Mutating a minibinder against an octanoyltransferase

The target is an octanoyltransferase from Candidatus Marinimicrobia, possibly one domain of the full protein. The binder has 86 residues.

Target sequence: MKTLTLWTPGLVEYGKAWDAQKQIHALRREGKIGDTLILLEHPHVYTIGRHGDRSNILFDEEMLREKGISVYHIDRGGDVTYHGPGQLVGYPIFHYKNLGFSTRRFVHSIEEVVIITLARFGLTAKRDPLYPGVWVGLNKICAIGLRVIDGVSMHGFALNLRTDPAYFGGIIACGIQNRGVTSMEKEIEKQGNPLPDQKTVISELTTTFKKVYGFHRIQSFSDTSSVPGLS

Starting binder: MSEAEKAKKFIKENMGVDPNYPPLSPEEIVEVVMPQANALDPPSEMFEELKKKMKKLAKESKTEDEFIERLAPLLDEFLEKLEKAN

Predicted starting complex, target first:
């Protein structure tokens, strides 16, 4: 029986969540725990991936302090991105090789999970023919960036539920032309439909993860004292 | 199907970049392939080596078709090395 552990701790400071990811990742690599999906939010943060640079953040130190934005240099793939309230961040810490995925197929499957989930809410999302992530038209609704070690992933995706687009104005998306950002709130409002609450979006995401990866059971936790291997 | 069209199909299917959309120069193709490669979390040396080889290929190729045909096996080699490293 294949169980997905789901952890939904709410709003968590980026550094603490990163430490938790590292601990869960190590335990998964050792086979001491099963596949774990973390779904959460962060306070305002810019993260600089392995090939990013501080110069891609347009705000100086004073502006970052005024806006309450922390900055982290981290070990994920990709460049600079933003997380903040209203963005649902997902960290699949999966032994994806054991699930039968190559690295490429696994990245593709994360995009597919998000696309399927958004269709449940009436949004037609797709991959862009040039740029990574999940898009509605020419606007990115979900960023994807992973770290993989020994067939086990960490980091993941960031889905804009009701994310404030102004914070994306403080970063440079190098090489991307004629593209923007959007959110579920913005796209669903265009349809005249009510925005689903985060709990509903988490429920649909989790169901889609279960189906795509063939999990038979979901074991859910909402605080750190209950997550296997993490205390 | 021409060799160029086979190569374009490979690139689209394996790197997520459609070389036919929009029309892109070889240099522009380098710029859009690198973010897609980065999404696969390559080791930094492998990532920089790929970028260097792609830029050299863009400069050396006489036609877009020549660039594309030579790009596909370069990317295939990158993906094979990446899978072994992971």
């Amino acid at each position: 029986m294949k169980t997905l552990t789901l952890w939904t701790p709410g709003l968590v400071e980026y550094g603490k969540a990163w430490d938790a990811q590292k601990q869960i990742h190590a335990l998964r690599r050792e086979g001491k725990i099963g596949d774990t999906l973390i779904l959460l939010e962060h306070p305002h943060v810019y993260t600089i991936g392995r090939h990013g640079d501080r110069s891609n953040i347009l705000f100086d130190e004073e502006m970052l302090r005024e806006k309450g934005i922390s900055v982290y240099h981290i070990d994920r793939g990709g460049d600079v991105t933003y997380h903040g309230p209203g963005q649902l961040v997902g960290y699949p810490i999966f032994h994806y090789k054991n699930l039968g995925f190559s690295t490429r197929r696994f990245v593709h499957s994360i995009e597919e999970v998000v696309i399927i989930t958004l269709a449940r809410f009436g949004l037609t999302a797709k991959r862009d023919p040039l740029y990574p992530g999940v898009w509605v038209g020419l606007n990115k609704i979900c960023a994807i960036g992973l770290r993989v070690i020994d067939g086990v992933s960490m980091h993941g995706f960031a889905l804009n539920l009701r994310t404030d687009p102004a914070y994306f104005g403080g970063i440079i998306a190098c090489g991307i032309q004629n593209r923007g950002v959007t959110s579920m709130e913005k796209e669903i409002e265009k349809q005249g439909n009510p925005l689903p609450d985060q709990k509903t979006v988490i429920s649909e995401l989790t169901t889609t993860f279960k189906k795509v990866y063939g999990f038979h059971r979901i074991q859910s936790f909402s605080d750190t004292s209950s997550v296997p291997g993490l205390s | 199907m021409s060799e160029a069209e086979k190569a374009k199909k490979f690139i689209k299917e394996n790197m997520g970049v459609d070389p036919n959309y929009p029309p892109l120069s070889p240099e522009e193709i380098v710029e859009v392939v690198m973010p897609q490669a980065n999404a696969l979390d390559p080791p930094s040396e492998m990532f920089e080596e790929l970028k260097k080889k792609m830029k050299k290929l863009a400069k050396e190729s006489k036609t877009e078709d020549e660039f594309i045909e030579r790009l596909a096996p370069l990317l295939d080699e990158f993906l094979e090395k990446l899978e072994k490293a992971n």

The site is mostly loops, including the target's R50 and H51, G77 and G78, and P129 to P132. Beside them lie a helix bearing T103 and R104 and a strand bearing L146 to V148. The binder approaches chiefly with its second helix, the flanking loops and its C-terminal end. Every structure and effect on binding here is a computed estimate, and none has been measured. All mutations are in the binder.

Step 1. Consider Y to A at position 21 with D to N at position 41. Relative to the starting design, predicted affinity is greatly lowered. Before, the binder's loop residue Y21 rests on the target's P129, while D41 forms salt bridges with the target's R50 and R147 and hydrogen bonds to the V148 backbone. The variant has no reliable pose. Losing a negative charge between arginines is a plausible cause, but the missing ring may also matter.

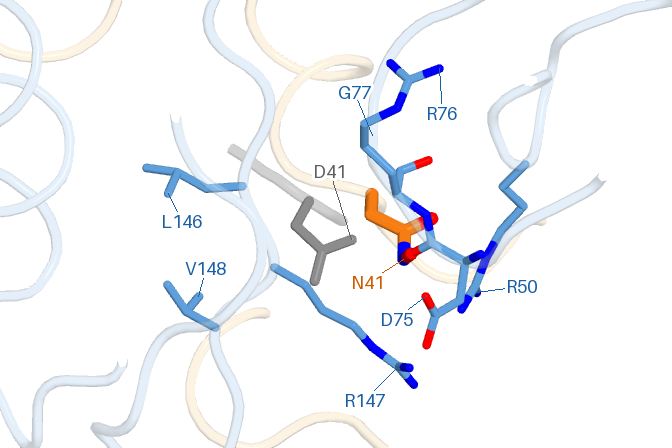
D to N at position 41 near the target's R50, R147 and V148, with the old side chain gray, the new one orange and target residues blue. These views use one predicted model apiece and draw its polar contacts as dashes; only those that persist from model to model count as bonds in the text.

Step 2. The entry Q to L at position 36 with D to Q at position 41 is computed to be highly unfavorable for binding. Q36, in the binder's second helix, hydrogen bonds to the backbone of the target's L130 and Y131, which a leucine side chain cannot do. Glutamine at 41 again removes the charge. No trustworthy pose emerges, and the starting design stays.

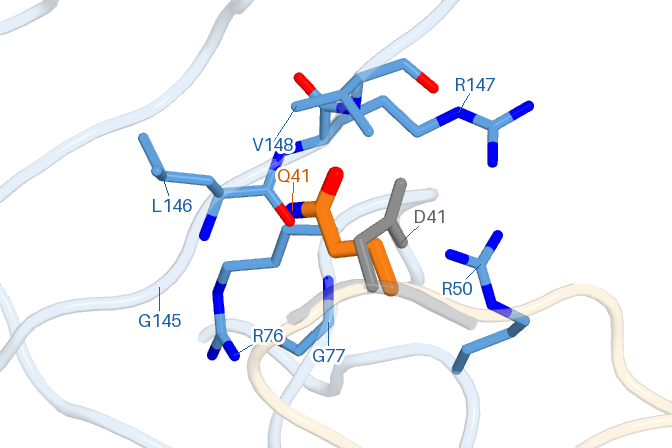
D to Q at position 41, laid onto the earlier design's pose, near the target's R50, R147 and V148.

Step 3. Relative to the starting design, P to I at position 35 is predicted to bind far better. The proline, in the second helix, touches only the target's P132, whereas isoleucine also reaches Y131 and G175. The larger hydrophobic side chain seems to fill this patch better, and removing a proline may steady the helix. The binder's A39 also settles on P132, although its N14 lets go of the target's R104. I35 is carried forward.

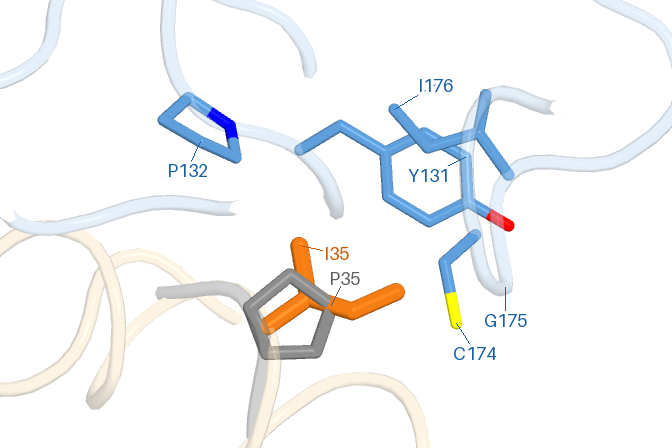
P to I at position 35, with the target's Y131, P132 and G175.

Step 4. Judged against the best design so far, D to H at position 18 confers diminished predicted binding. This loop position keeps its backbone hydrogen bond with the target's P129, and histidine adds packing there. Elsewhere, the binder's N38 and D41 lose some contact with the target's G78 and G77. These small shifts do not clearly explain the decline, and D18 stays.

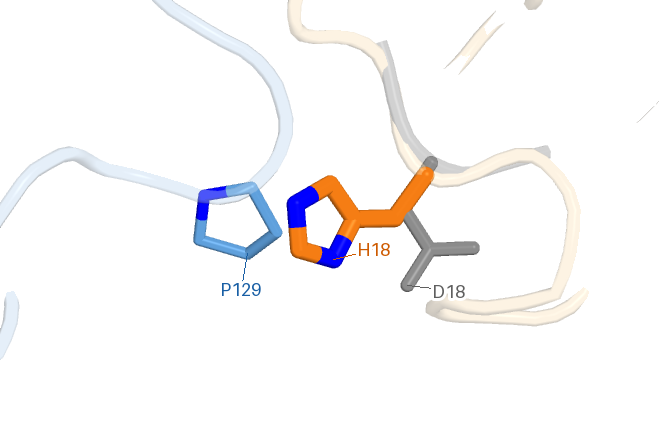
D to H at position 18, beside the target's P129.

Step 5. With M to Y at position 15 and V to T at position 17, the modelled interaction suffers badly. M15, in the binder's first helix, grazes the target's R104, and tyrosine makes no lasting contact. Threonine, like valine, only brushes the target's P129 and L130. The binder's N14 and L79 even gain contact with R104, so the interface offers little explanation. Both mutations are dropped.

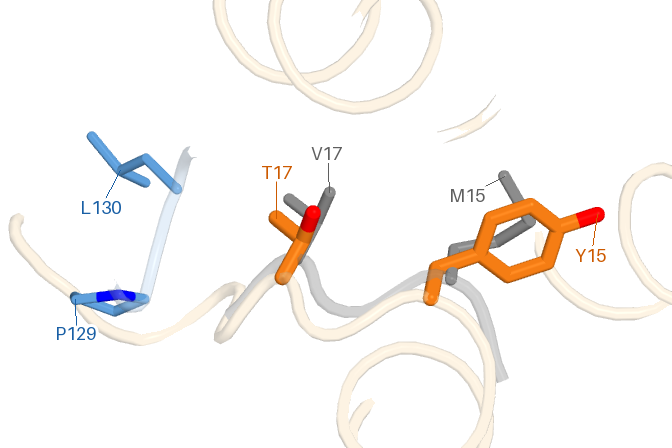
M to Y at position 15 and V to T at position 17, with the target's P129 and L130.

Step 6. Consider L to Y at position 24 with Q to G at position 36. Expected affinity falls far below that of the best design so far, and the binder cannot be placed with confidence. L24, in a loop, had lain at the edge of the target's L130. Glycine removes the side chain that bonds to the L130 backbone and lies against Y131 and P132, and it may loosen the helix. Either mutation could be responsible, and neither is kept.

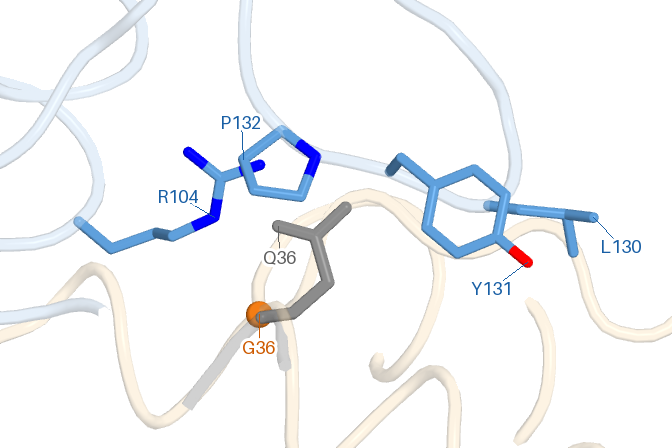
Q to G at position 36, with the target's L130, Y131 and P132.

Step 7. The entry S to D at position 44 with N to Q at position 86 is predicted to be favorable for binding. In the third helix, serine hardly reaches the target's R50 and H51, while aspartate forms a salt bridge with the former and a hydrogen bond with the latter. At the C terminus, glutamine keeps asparagine's contacts with the target's T103, V148 and G151, adding packing on T103 and a backbone hydrogen bond with D150. These gains appear to outweigh a few losses, including the bond from the binder's E83 to T103. Both mutations are carried forward, with the credit unresolved.

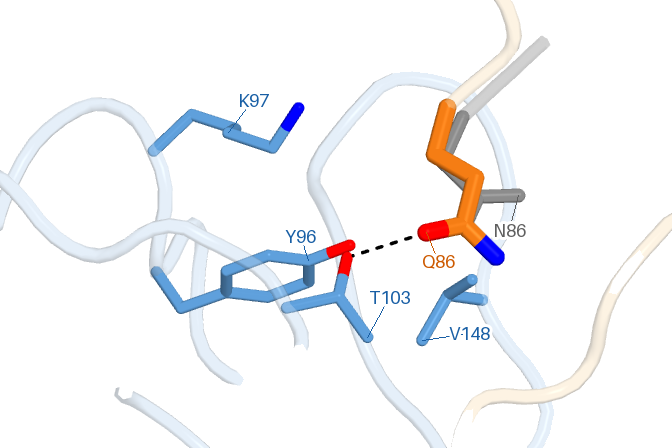
N to Q at position 86, with the target's K97, T103 and V148.

Step 8. Relative to the best design so far, V to D at position 32 with Q to V at position 86 is expected to bind much worse. No dependable pose is found. Aspartate puts a charge where the second helix meets the target's hydrophobic L130, and valine lacks the amide suited to hydrogen bonding with the target's T103. Either mismatch could be costly, and the pair is discarded.

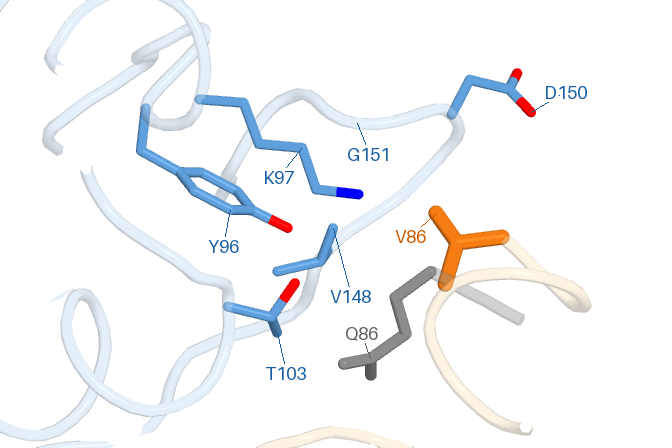
Q to V at position 86, with the target's T103, V148, D150 and G151.

Step 9. Judged against the best design so far, N to L at position 38 with L to M at position 40 confers essentially no change in predicted binding. Both sit in the second helix. L38 still leans on the target's H51 but gives up asparagine's hydrogen bonds to H51 and the G78 backbone. M40 holds the target's T103 and R104 but loses V107. The lost contacts may be dispensable, or the mutations may offset each other. N38 and L40 stay.

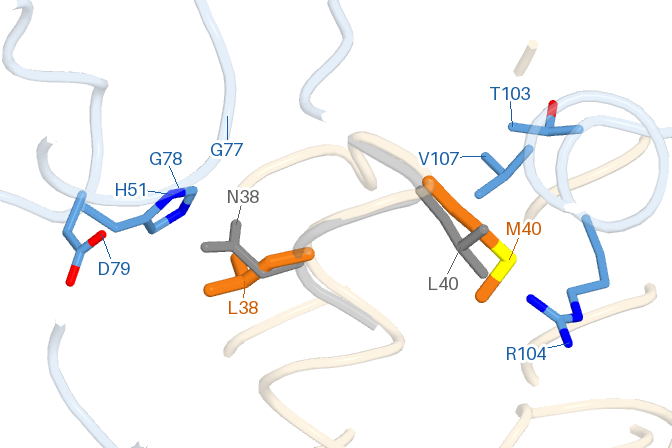
N to L at position 38 and L to M at position 40, with the target's H51, G78, T103, R104 and V107.

Step 10. With I to F at position 35 and D to F at position 41, the computed interaction suffers heavily. F35 keeps the target's Y131 and P132 and trades G175 for I176. F41 lies against the target's R50, R76, G77 and R147, losing the R50 salt bridge and the hold on L146 and V148. A ring is presumably a poor substitute for a carboxylate among arginines, though F35 may share the blame. Neither is kept.

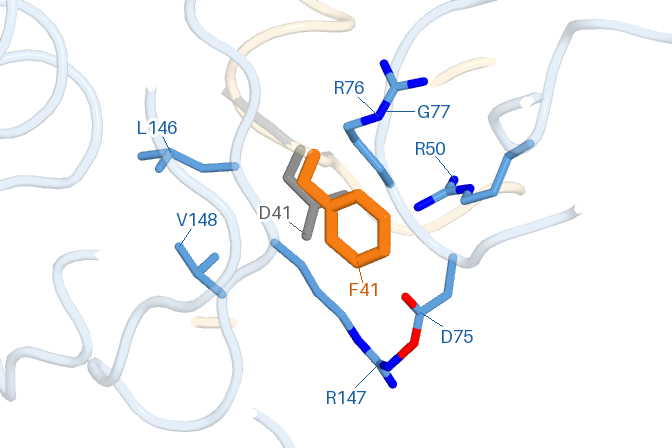
D to F at position 41, with the target's R50, R76, G77 and R147.

Step 11. Consider Q to V at position 36 with F to S at position 47. Predicted affinity is sharply lowered from the best design so far. Valine only skims the target's L130 and P132, without glutamine's hydrogen bond. In the third helix, serine loses phenylalanine's packing on the target's H51. Shorter side chains apparently leave both patches poorly covered, and both are dropped.

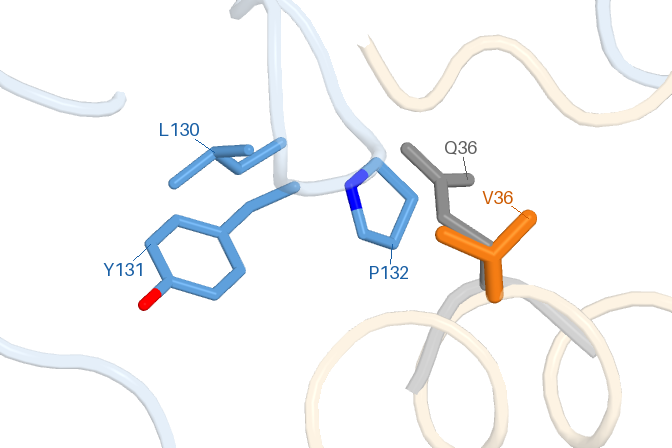
Q to V at position 36, with the target's L130, Y131 and P132.

Step 12. The entry P to L at position 19 with P to D at position 23 is modelled as favorable for binding. Neither loop position holds a contact with the target before or after, so contacts do not explain the gain. Replacing the prolines may let the loop sit more comfortably along the target's P129 and L130, but that is conjecture. Both mutations are carried forward.

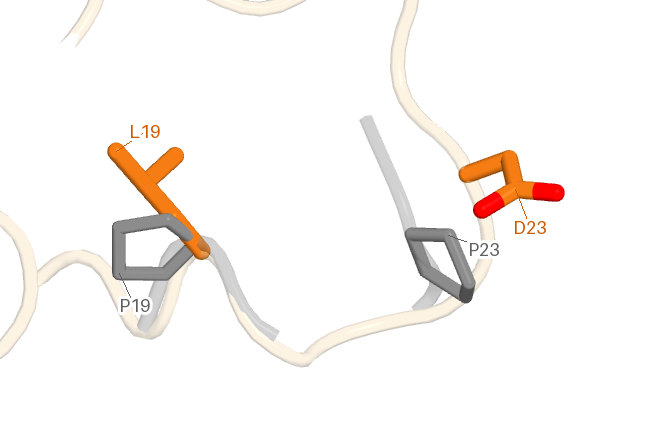
P to L at position 19 and P to D at position 23, with no target residue close enough to be drawn.

Step 13. Relative to the best design so far, Q to Y at position 36 is predicted to bind worse. Tyrosine still packs on the target's Y131 and P132 and adds L130, but its hydrogen bonding moves from the L130 backbone to that of D128 and Y131. Contacts remain plentiful, so the preference may lie in glutamine's particular reach and fit. Q36 stays.

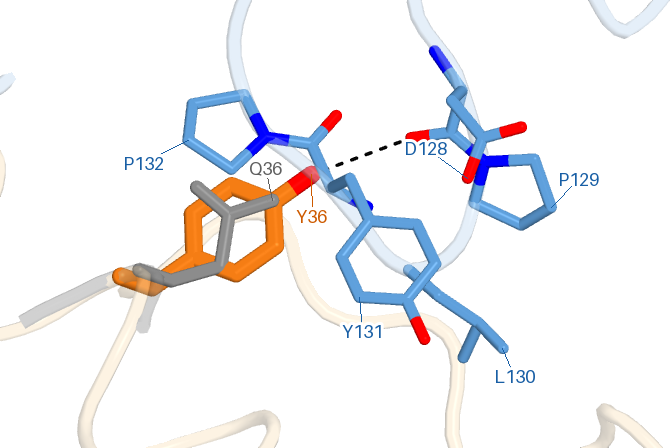
Q to Y at position 36, with the target's D128, L130, Y131 and P132.

Step 14. Judged against the best design so far, M to E at position 15 with V to L at position 17 confers greatly diminished binding in the prediction. E15 gains a salt bridge with the target's R105 and a backbone hydrogen bond to R104, while L17 loses valine's light touch on P129 and L130. The binder's D18 also leaves P129, and its Q36 leaves Y131. The new bonds seem to come at the expense of the grip on that target loop, and the pair is discarded.

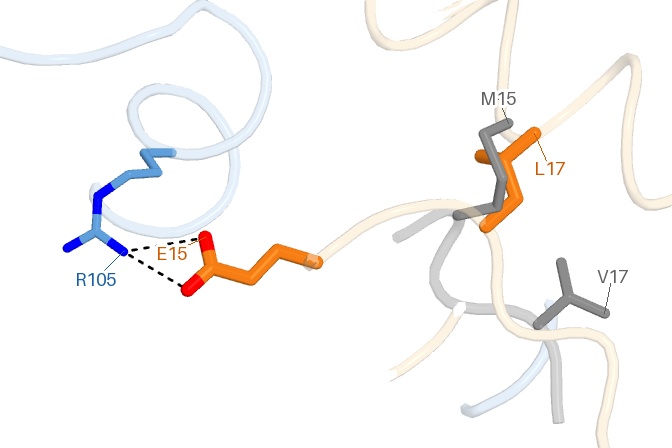
M to E at position 15 and V to L at position 17, with the old binder laid onto the new pose, near the target's R105.

Step 15. With L to F at position 24, the predicted interaction suffers. Both side chains pack on the target's L130, so the contacts leave this unexplained. The ring may simply fit the binder's loop less well, and L24 stays.

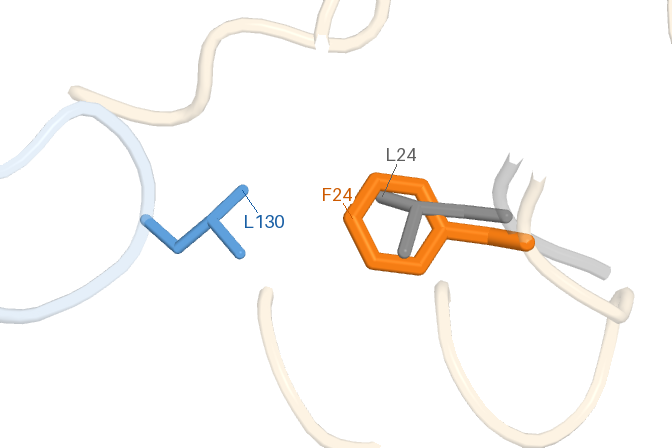
L to F at position 24, beside the target's L130.

The best design overall comes from step 12 and is predicted to bind far better than the start, with a confidently modelled interface. It carries L19, D23, I35, D44 and Q86.

Final binder: MSEAEKAKKFIKENMGVDLNYPDLSPEEIVEVVMIQANALDPPDEMFEELKKKMKKLAKESKTEDEFIERLAPLLDEFLEKLEKAQ

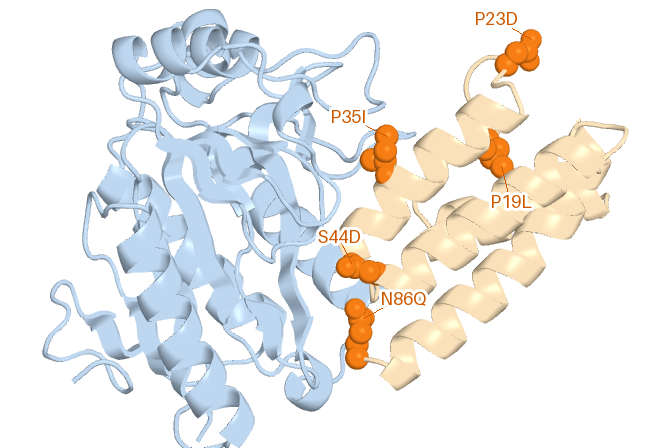
The whole final complex, with the target pale blue, the binder pale orange and side chains that differ from the start as orange spheres.

Against the target's loop from P129 to P132, the predictions favor hydrophobic packing from the binder's Y21, L24, V32 and I35, with Q36 hydrogen bonding to the backbone. I35 is the only gain traced to a single mutation. They also favor acidic D41 and D44 facing the target's R50, with D41 reaching R147 and D44 joining F47 at H51. At the C-terminal end, the favored design pairs E83 with the target's K97 and places the amide of Q86 by T103. Positions 38 and 40 appear more tolerant, and replacing the prolines at 19 and 23 together is favored.

The predictions argue against H18, Y36 and F24, each tested alone. They also disfavor every variant that removes the charge at 41, shortens Q36, puts a charge at 32 or changes 15 and 17, though that evidence comes from paired mutations. Added contacts do not by themselves ensure better predicted binding at this site.